Side-chain substitutions in a nanobody against a DUF4440 domain-containing protein

Target, a DUF4440 domain-containing protein from Geodermatophilaceae, or one domain of it: MARSDIDALNQTFEQGLEKGDADMVASVYAPDARLFPPGSDVVEGSAIRDFWQGAIDSGMGGGLETESLEEHGDIAVEQGRYVLRAAGDVVERGKYVVVHRQQPDGTWRFGLDIWNSSDPSASPA

Starting nanobody, numbered sequentially along the chain: QLQLQESGPGLVKPSETLSLTCTVSGGSVNDRRDYWGWIRQPPGKGLEWIGHIFFKGSTHYNPSLENRVTISVDTSKNQFSLKLSSVTAADTAVYYCARGRFFQFRSEHRGQGTLVTVSS

Predicted complex (target, then binder):
């Protein structure tokens, strides 16, 4: 049950980026969701929509691929991989963990969303 | 420390091409974490994004300007550039070059800016 709902959420997320629709992207998140992006502080509330609008405005898209899903009552923990595209080119590959939360109406939403690059980094030591 | 310095003519005649260069020091235009761009501020108006170029060379331009904009990189000089063709008085603005990073979209590092006036 959760797997098919979570697959649909991931598809909505991807379609939102592809269409340039930040409201569609934000719709997959629970009202109390938090993002943990690399290189910045936690993003929550209305800032989640603004964060993804920034990605859209920069010409970014991408794809998600679920690798595992563990369902524990009203919580589901998804681990997956992503590719980040800029103007059609793959510019980053990474991995993510999303904690999904089942809502009072029985639907699932992204609750906690953390990701980072799997590419070798030239980051300062 | 990353520094960006705009250079180019401050006066351009109508119908000609505005050409600016941004010299990058304290970093590399080849860094895959970065994208490099141009923004401008016309007198009395807000900032307007022009476009940017990614490390692989692909570009993303403001749709209202895309017919007239070319952004390119010269890795041997650690520079990137803006060409805006067929300029009019409406293109008079302070032009800034900027470095953006993936997932840090509101934290662009900008140069000091250079005024370009389009006038006969």
């Amino acid at each position: 049950m959760a797997r098919s709902d979570i697959d649909a959420l991931n598809q909505t997320f991807e379609q939102g980026l592809e269409k340039g629709d930040a409201d569609m992207v934000a719709s997959v998140y629970a009202p109390d969701a938090r993002l943990f992006p690399p290189g910045s502080d936690v993003v929550e509330g209305s800032a989640i929509r603004d964060f993804w609008q920034g990605a859209i405005d920069s010409g970014m898209g991408g794809g998600l691929e679920t690798e595992s899903l563990e369902e524990h009552g009203d919580i589901a923990v998804e681990q997956g991989r992503y590719v980040l595209r800029a103007a059609g080119d793959v510019v980053e590959r990474g991995k993510y963990v999303v904690v999904h939360r089942q809502q009072p109406d029985g639907t699932w939403r992204f609750g906690l969303d953390i990701w980072n690059s799997s590419d070798p980094s030239a980051s300062p030591a | 420390q990353l520094q960006l310095q705009e250079s180019g003519p401050g006066l351009v005649k109508p119908s000609e091409t505005l050409s600016l260069t941004c010299t990058v020091s304290g970093g590399s235009v080849n860094d895959r974490r970065d994208y490099w761009g141009w923004i401008r501020q016309p007198p009395g108006k807000g900032l307007e994004w022009i476009g940017h170029i990614f490390f692989k060379g692909s570009t993303h331009y403001n749709p209202s300007l895309e017919n007239r904009v070319t952004i390119s990189v010269d890795t041997s000089k650690n520079q990137f550039s803006l060409k805006l063709s067929s300029v009019t008085a409406a293109d008079t603005a302070v032009y800034y070059c900027a470095r953006g990073r993936f997932f840090q979209f509101r934290s662009e590092h900008r140069g000091q800016g250079t005024l370009v006036t389009v006038s006969s």

The target site combined a helix running from Asp50 to Ser58, loop residues including Pro38 and Met60, and strand residues including Leu84, Val91 and Trp115. From the binder's CDR3, Phe102 lay against Met60, Leu84 and Val91, Phe103 sat among Pro38, Phe51, Leu84 and Trp115, and Phe105 covered the helix. CDR2 met the end of that helix and the stretch from Ala86 to Val91, while Arg32 of CDR1 formed a salt bridge with target Asp119.

All structures and binding effects described here were computed rather than measured. Each variant was made from, and compared with, the best design so far, called the incumbent.

1. There was reason to expect that valine in place of binder Phe105 would make binding far weaker. The ring had rested on target Gly54, Ala55, Ser58 and Met60, and the variant could not be placed reliably on the target. Small residues leave a helix face open to a broad, flat side chain, which valine probably could not imitate.

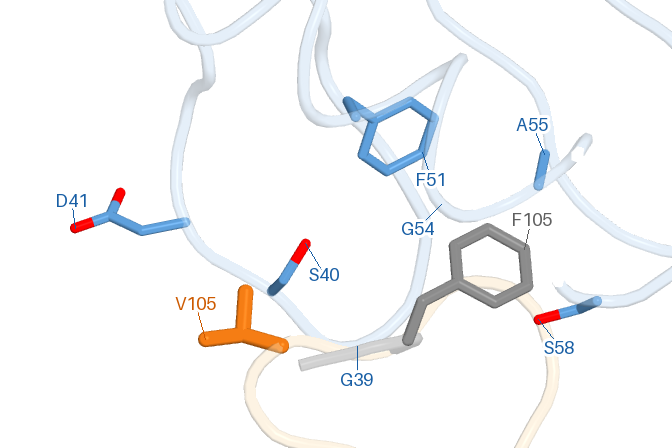
Valine (orange) in place of Phe105 (gray), laid onto the earlier pose, with target residues including Gly54, Ala55 and Ser58 in blue. Each close-up shows one of several predicted models, with close polar atoms joined by dashes; the text goes by what most predictions agree on, which may be fewer bonds.

2. The variant with tyrosine in place of binder His60 and leucine in place of Phe105 was predicted to bind far less tightly than the incumbent. His60, in CDR2, had hydrogen-bonded to the backbone of target Asp57 and Gly59, so both substitutions altered contacts around the helix. No dependable binding geometry emerged, and their effects could not be separated.

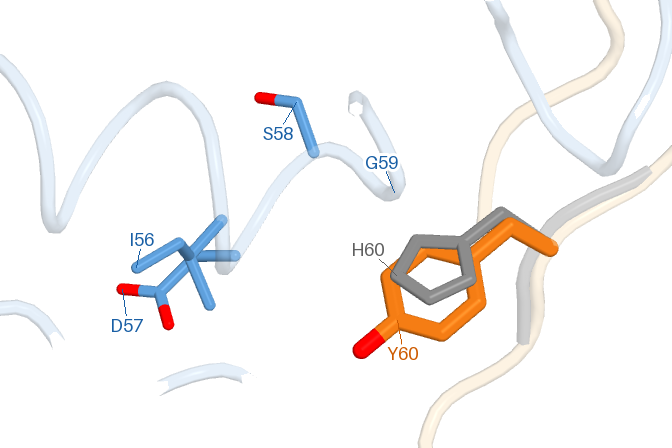
Tyrosine in place of His60, laid onto the earlier pose beside target Asp57, Ser58 and Gly59.

3. With lysine in place of binder Arg33 and methionine in place of Phe105, binding was expected to decrease sharply, and the modelled complex was uncertain. Arg33 of CDR1 had only grazed target Ser123. Loss of the ring on the helix was therefore the likelier cause, although it was not isolated.

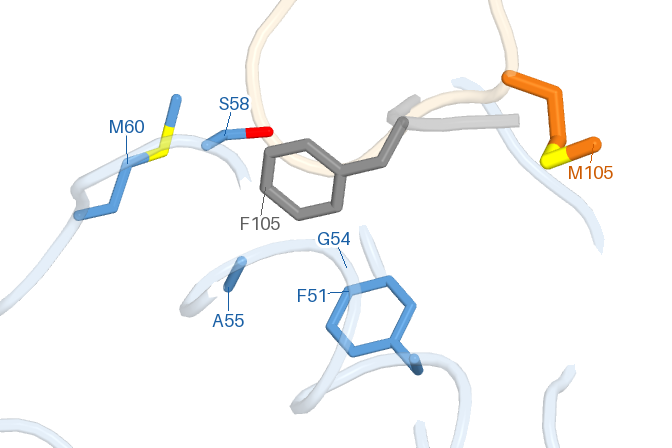
Methionine in place of Phe105, laid onto the earlier pose near target Gly54, Ala55, Ser58 and Met60.

4. The variant with tyrosine in place of binder Phe102 was predicted to gain affinity, and it became the incumbent. Tyrosine kept the ring's contacts with target Met60, Leu84 and Val91. Elsewhere, binder Phe103 reached target Trp52, while binder Tyr35 left Met60 and binder His52 lost its hydrogen bond to the backbone of target Ser58. The added hydroxyl had no evident partner, so the contacts did not clearly explain the gain.

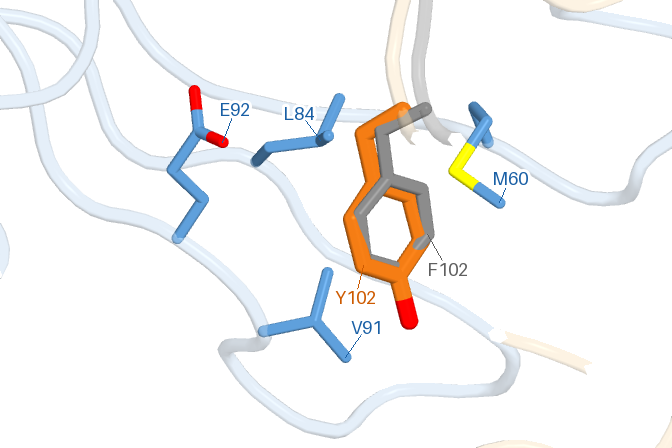
Tyrosine in place of Phe102, with target Met60, Leu84, Val91 and Glu92.

5. For proline in place of binder Tyr35 and tryptophan in place of binder Ser58, the predicted outcome was a large loss of affinity, with no trustworthy placement on the target. The CDR1 tyrosine had only brushed the helix, and the CDR2 serine had hydrogen-bonded to target Asp89. Proline may have distorted the binder's backbone, or tryptophan may have crowded a position suited to a small polar group.

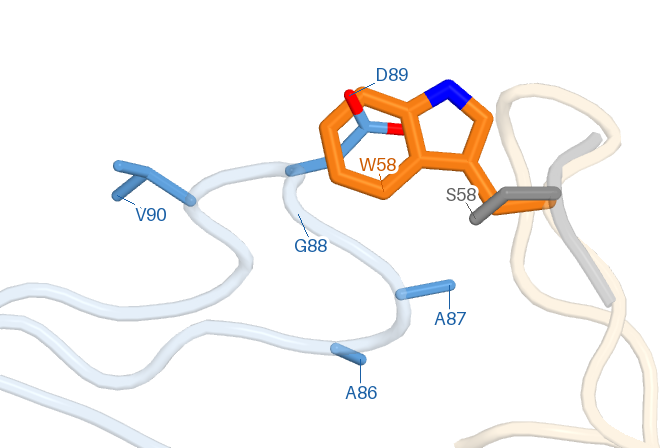
Tryptophan in place of binder Ser58, laid onto the earlier pose beside target Ala86 through Val90.

6. There were grounds to expect that valine in place of binder Phe54, with tryptophan in place of Phe103, would make binding weaker. Tryptophan retained the contacts in the largely aromatic pocket and added a hydrogen bond to target Glu92. In CDR2, however, Phe54 had covered target Met60 and Ala86, whereas valine met only Val91. That lost packing may have outweighed the new bond.

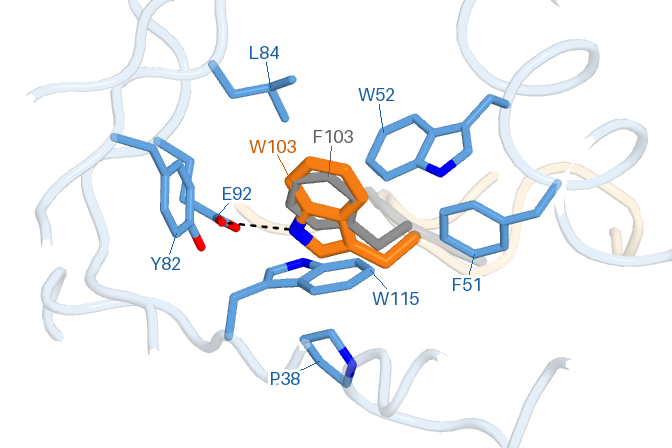
Tryptophan in place of Phe103, among target Phe51, Trp52, Tyr82, Glu92 and Trp115.

7. The variant with leucine alone in place of binder Phe105 was expected to bind far less tightly than the incumbent. No convincing arrangement replaced the ring's fit against the target helix and Met60. Since leucine is also large and nonpolar, hydrophobicity alone appeared insufficient here.

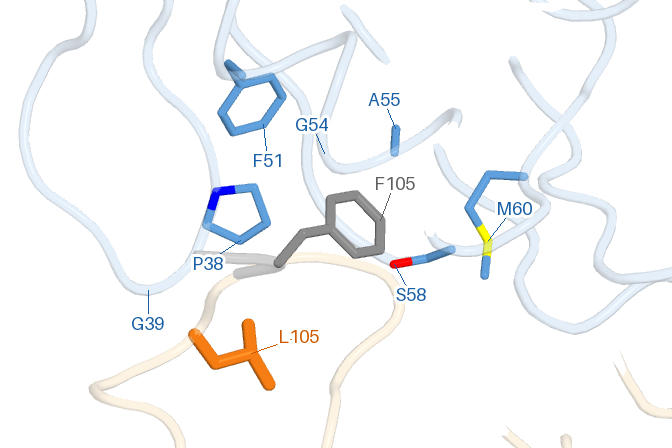
Leucine in place of Phe105, laid onto the earlier pose near target Gly54, Ala55, Ser58 and Met60.

8. Once isoleucine stood in place of binder Tyr102 and tryptophan in place of Phe103, binding was expected to increase greatly, and both were carried forward in a new incumbent. Isoleucine kept target Val91 but gave up Met60 and Leu84. Tryptophan, like the phenylalanine before it, touched target Pro38, Phe51, Trp52, Tyr82, Leu84 and Trp115, and it also contacted and hydrogen-bonded to Glu92. An indole plausibly suited this pocket by offering both a wider ring and an NH donor for the carboxylate. CDR2 gained hydrogen bonds to the backbone of target Ser58 and Ala86 while losing contact with Asp89. Neither substitution could be credited alone.

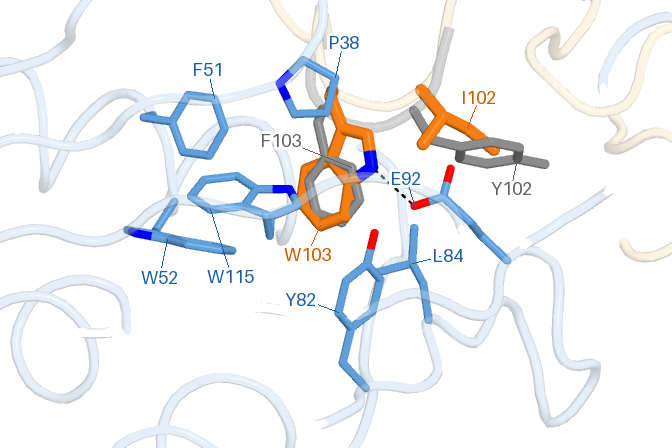
Tryptophan in place of Phe103 and isoleucine in place of Tyr102, with target Phe51, Trp52, Leu84, Glu92 and Trp115.

9. The variant with isoleucine in place of binder Trp103 was predicted to lose much of its affinity. Of the whole target pocket, isoleucine reached only Pro38, and it could not donate a hydrogen bond to Glu92. New packing by other binder residues on target Met60 and Phe51 did not compensate, suggesting that the pocket needed a large ring to fill it.

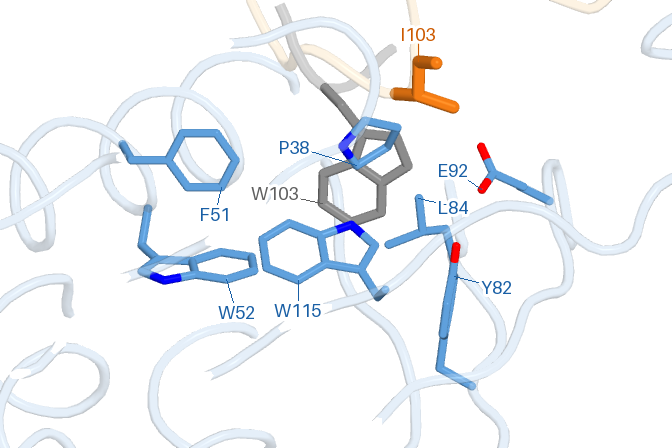
Isoleucine in place of Trp103, among target Pro38, Phe51, Trp52, Glu92 and Trp115.

10. For isoleucine in place of binder Ser28 and tryptophan in place of Phe55, the predicted outcome was essentially unchanged affinity, and the incumbent stayed. Position 28 in CDR1 went from no lasting contact to skimming target Ala122 and Pro124. In CDR2, tryptophan preserved the packing on target Val91 and added a hydrogen bond to its backbone, while binder Arg32 lost packing against Asp119. The extra bond brought no evident net benefit.

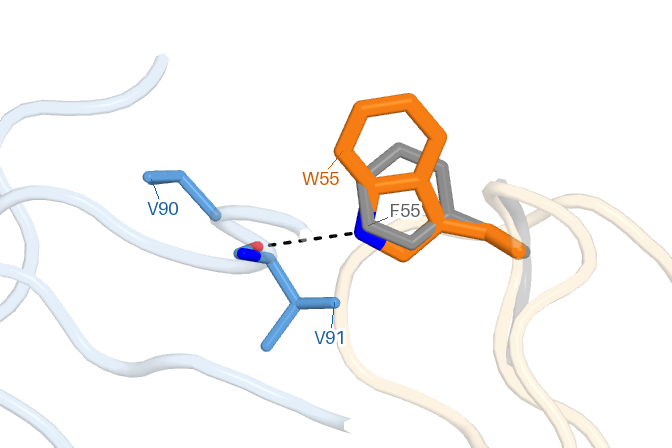
Tryptophan in place of Phe55, beside target Val90 and Val91.

11. There was reason to expect that threonine in place of binder His52 would make binding much weaker. The CDR2 histidine had leaned on target Ser58 and hydrogen-bonded to its backbone, whereas threonine, probably too short, made no persistent contact. Binder Phe54 and Phe55 also left Val91, and His60 lost its bond to target Asp57. Although some packing formed elsewhere, the histidine seemed to help seat the whole loop.

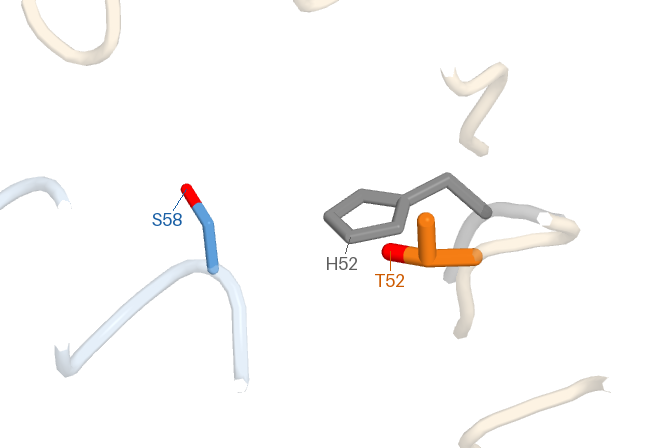
Threonine in place of His52, beside target Ser58.

12. The variant with threonine in place of binder Ser28 and histidine in place of Tyr35 was predicted to bind less tightly than the incumbent. Neither new CDR1 residue engaged the target consistently, and only the tyrosine's faint touch on target Ser58 disappeared. Contacts with target Asp89 and Leu84 were even gained elsewhere, so the interface did not explain the decline.

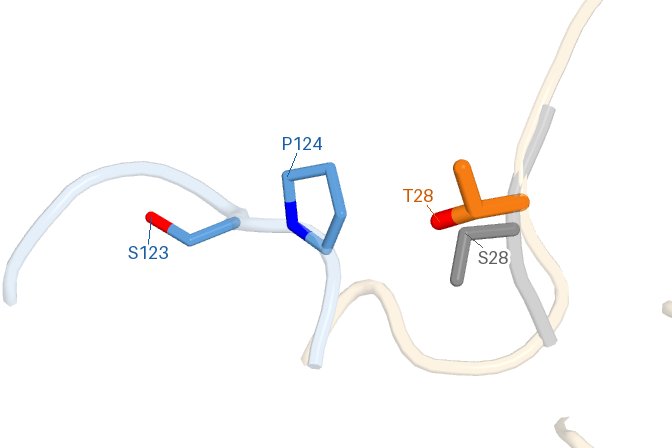
Threonine in place of Ser28, with target Ser123 and Pro124.

13. With alanine in place of binder Phe105, binding was expected to decrease relative to the incumbent. The methyl group held none of the ring's contacts with target Gly54, Ala55, Ser58 and Met60, although binder Tyr35 and Ile102 now met Met60. The penalty was milder than with valine or leucine, but those had entered earlier incumbents, so the comparison did not establish a preference for alanine.

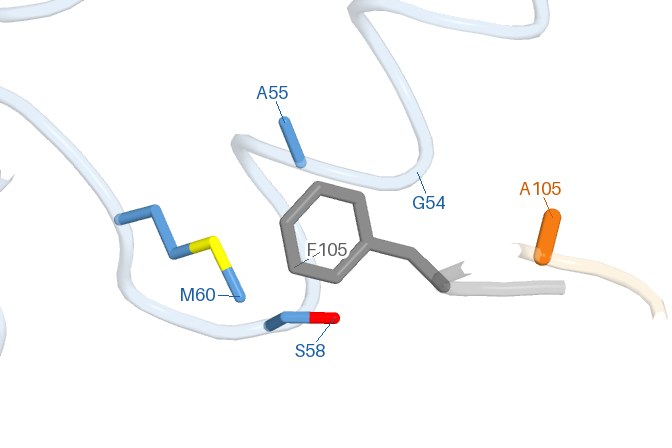
Alanine in place of Phe105, with target Gly54, Ala55, Ser58 and Met60.

14. The variant with threonine in place of binder Lys56 and asparagine in place of Arg106 was computed to gain affinity, and it became the incumbent. In CDR2, threonine exchanged the lysine's hydrogen bond to the backbone of target Val90 for packing on Asp89, and binder Ser58 switched its bond from target Ala86 to Asp89. In CDR3, asparagine kept the arginine's bond to the backbone of target Asp50 but no longer touched Gly54. Shorter side chains may have cost less to immobilize, though neither substitution was tested alone.

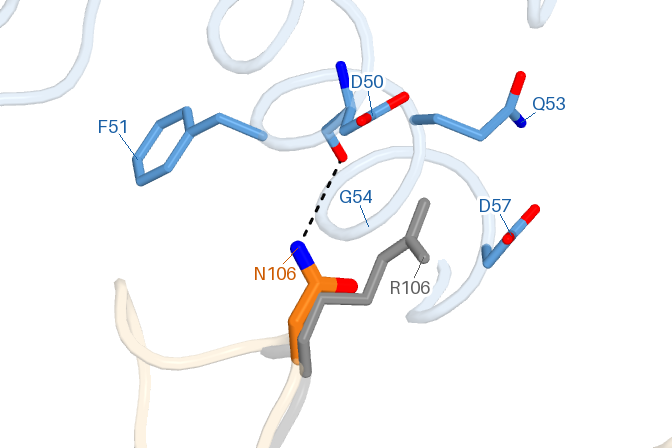
Asparagine in place of Arg106, near target Asp50, Gln53, Gly54 and Asp57.

15. For serine in place of binder Asn30 and glutamate in place of Ser107, the predicted outcome was no appreciable change in affinity, and neither was kept. These positions, in CDR1 and CDR3 respectively, had no sustained contact with the target before or after, which probably accounted for their tolerance.

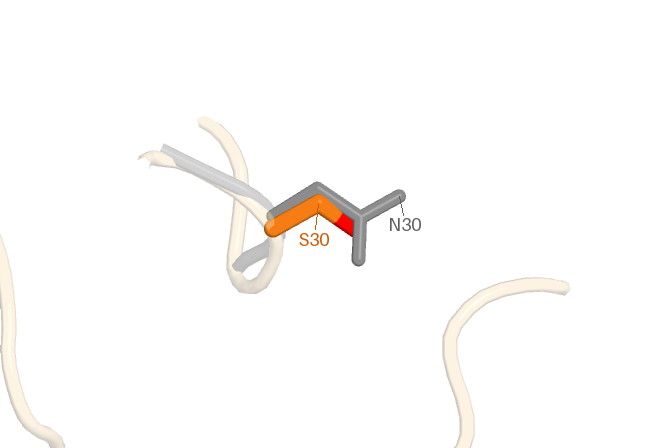
Serine in place of Asn30, with no target residue near enough to be drawn.

The best design overall was variant 14: QLQLQESGPGLVKPSETLSLTCTVSGGSVNDRRDYWGWIRQPPGKGLEWIGHIFFTGSTHYNPSLENRVTISVDTSKNQFSLKLSSVTAADTAVYYCARGRIWQFNSEHRGQGTLVTVSS

It differed from the start by Thr56, Ile102, Trp103 and Asn106. Its predicted binding was far stronger, and its interface was modelled with confidence.

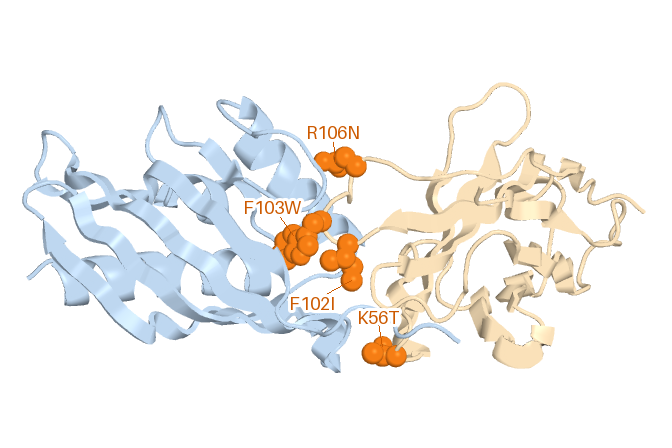
The whole final complex, with the target pale blue, the binder pale orange and side chains differing from the start as orange spheres.

Against this target, the predictions favored two aromatic anchors in CDR3: tryptophan at 103, filling the pocket and hydrogen-bonding to target Glu92, and phenylalanine at 105, lying on the helix. Binder position 102 could be aliphatic when paired with Trp103. In CDR2, they favored histidine at 52 to engage the backbone at the helix end. The best design also retained His60 nearby and rings at 54 and 55 over target Met60, Ala86 and Val91, although these were never varied alone. Compact polar residues at binder positions 56 and 106 were favored as a pair.

The substitutions to avoid, by the same predictions, were aliphatic residues at 103 or 105 and threonine at 52. Paired changes also argued for caution in shrinking binder Phe54, enlarging binder Ser58 or replacing Tyr35.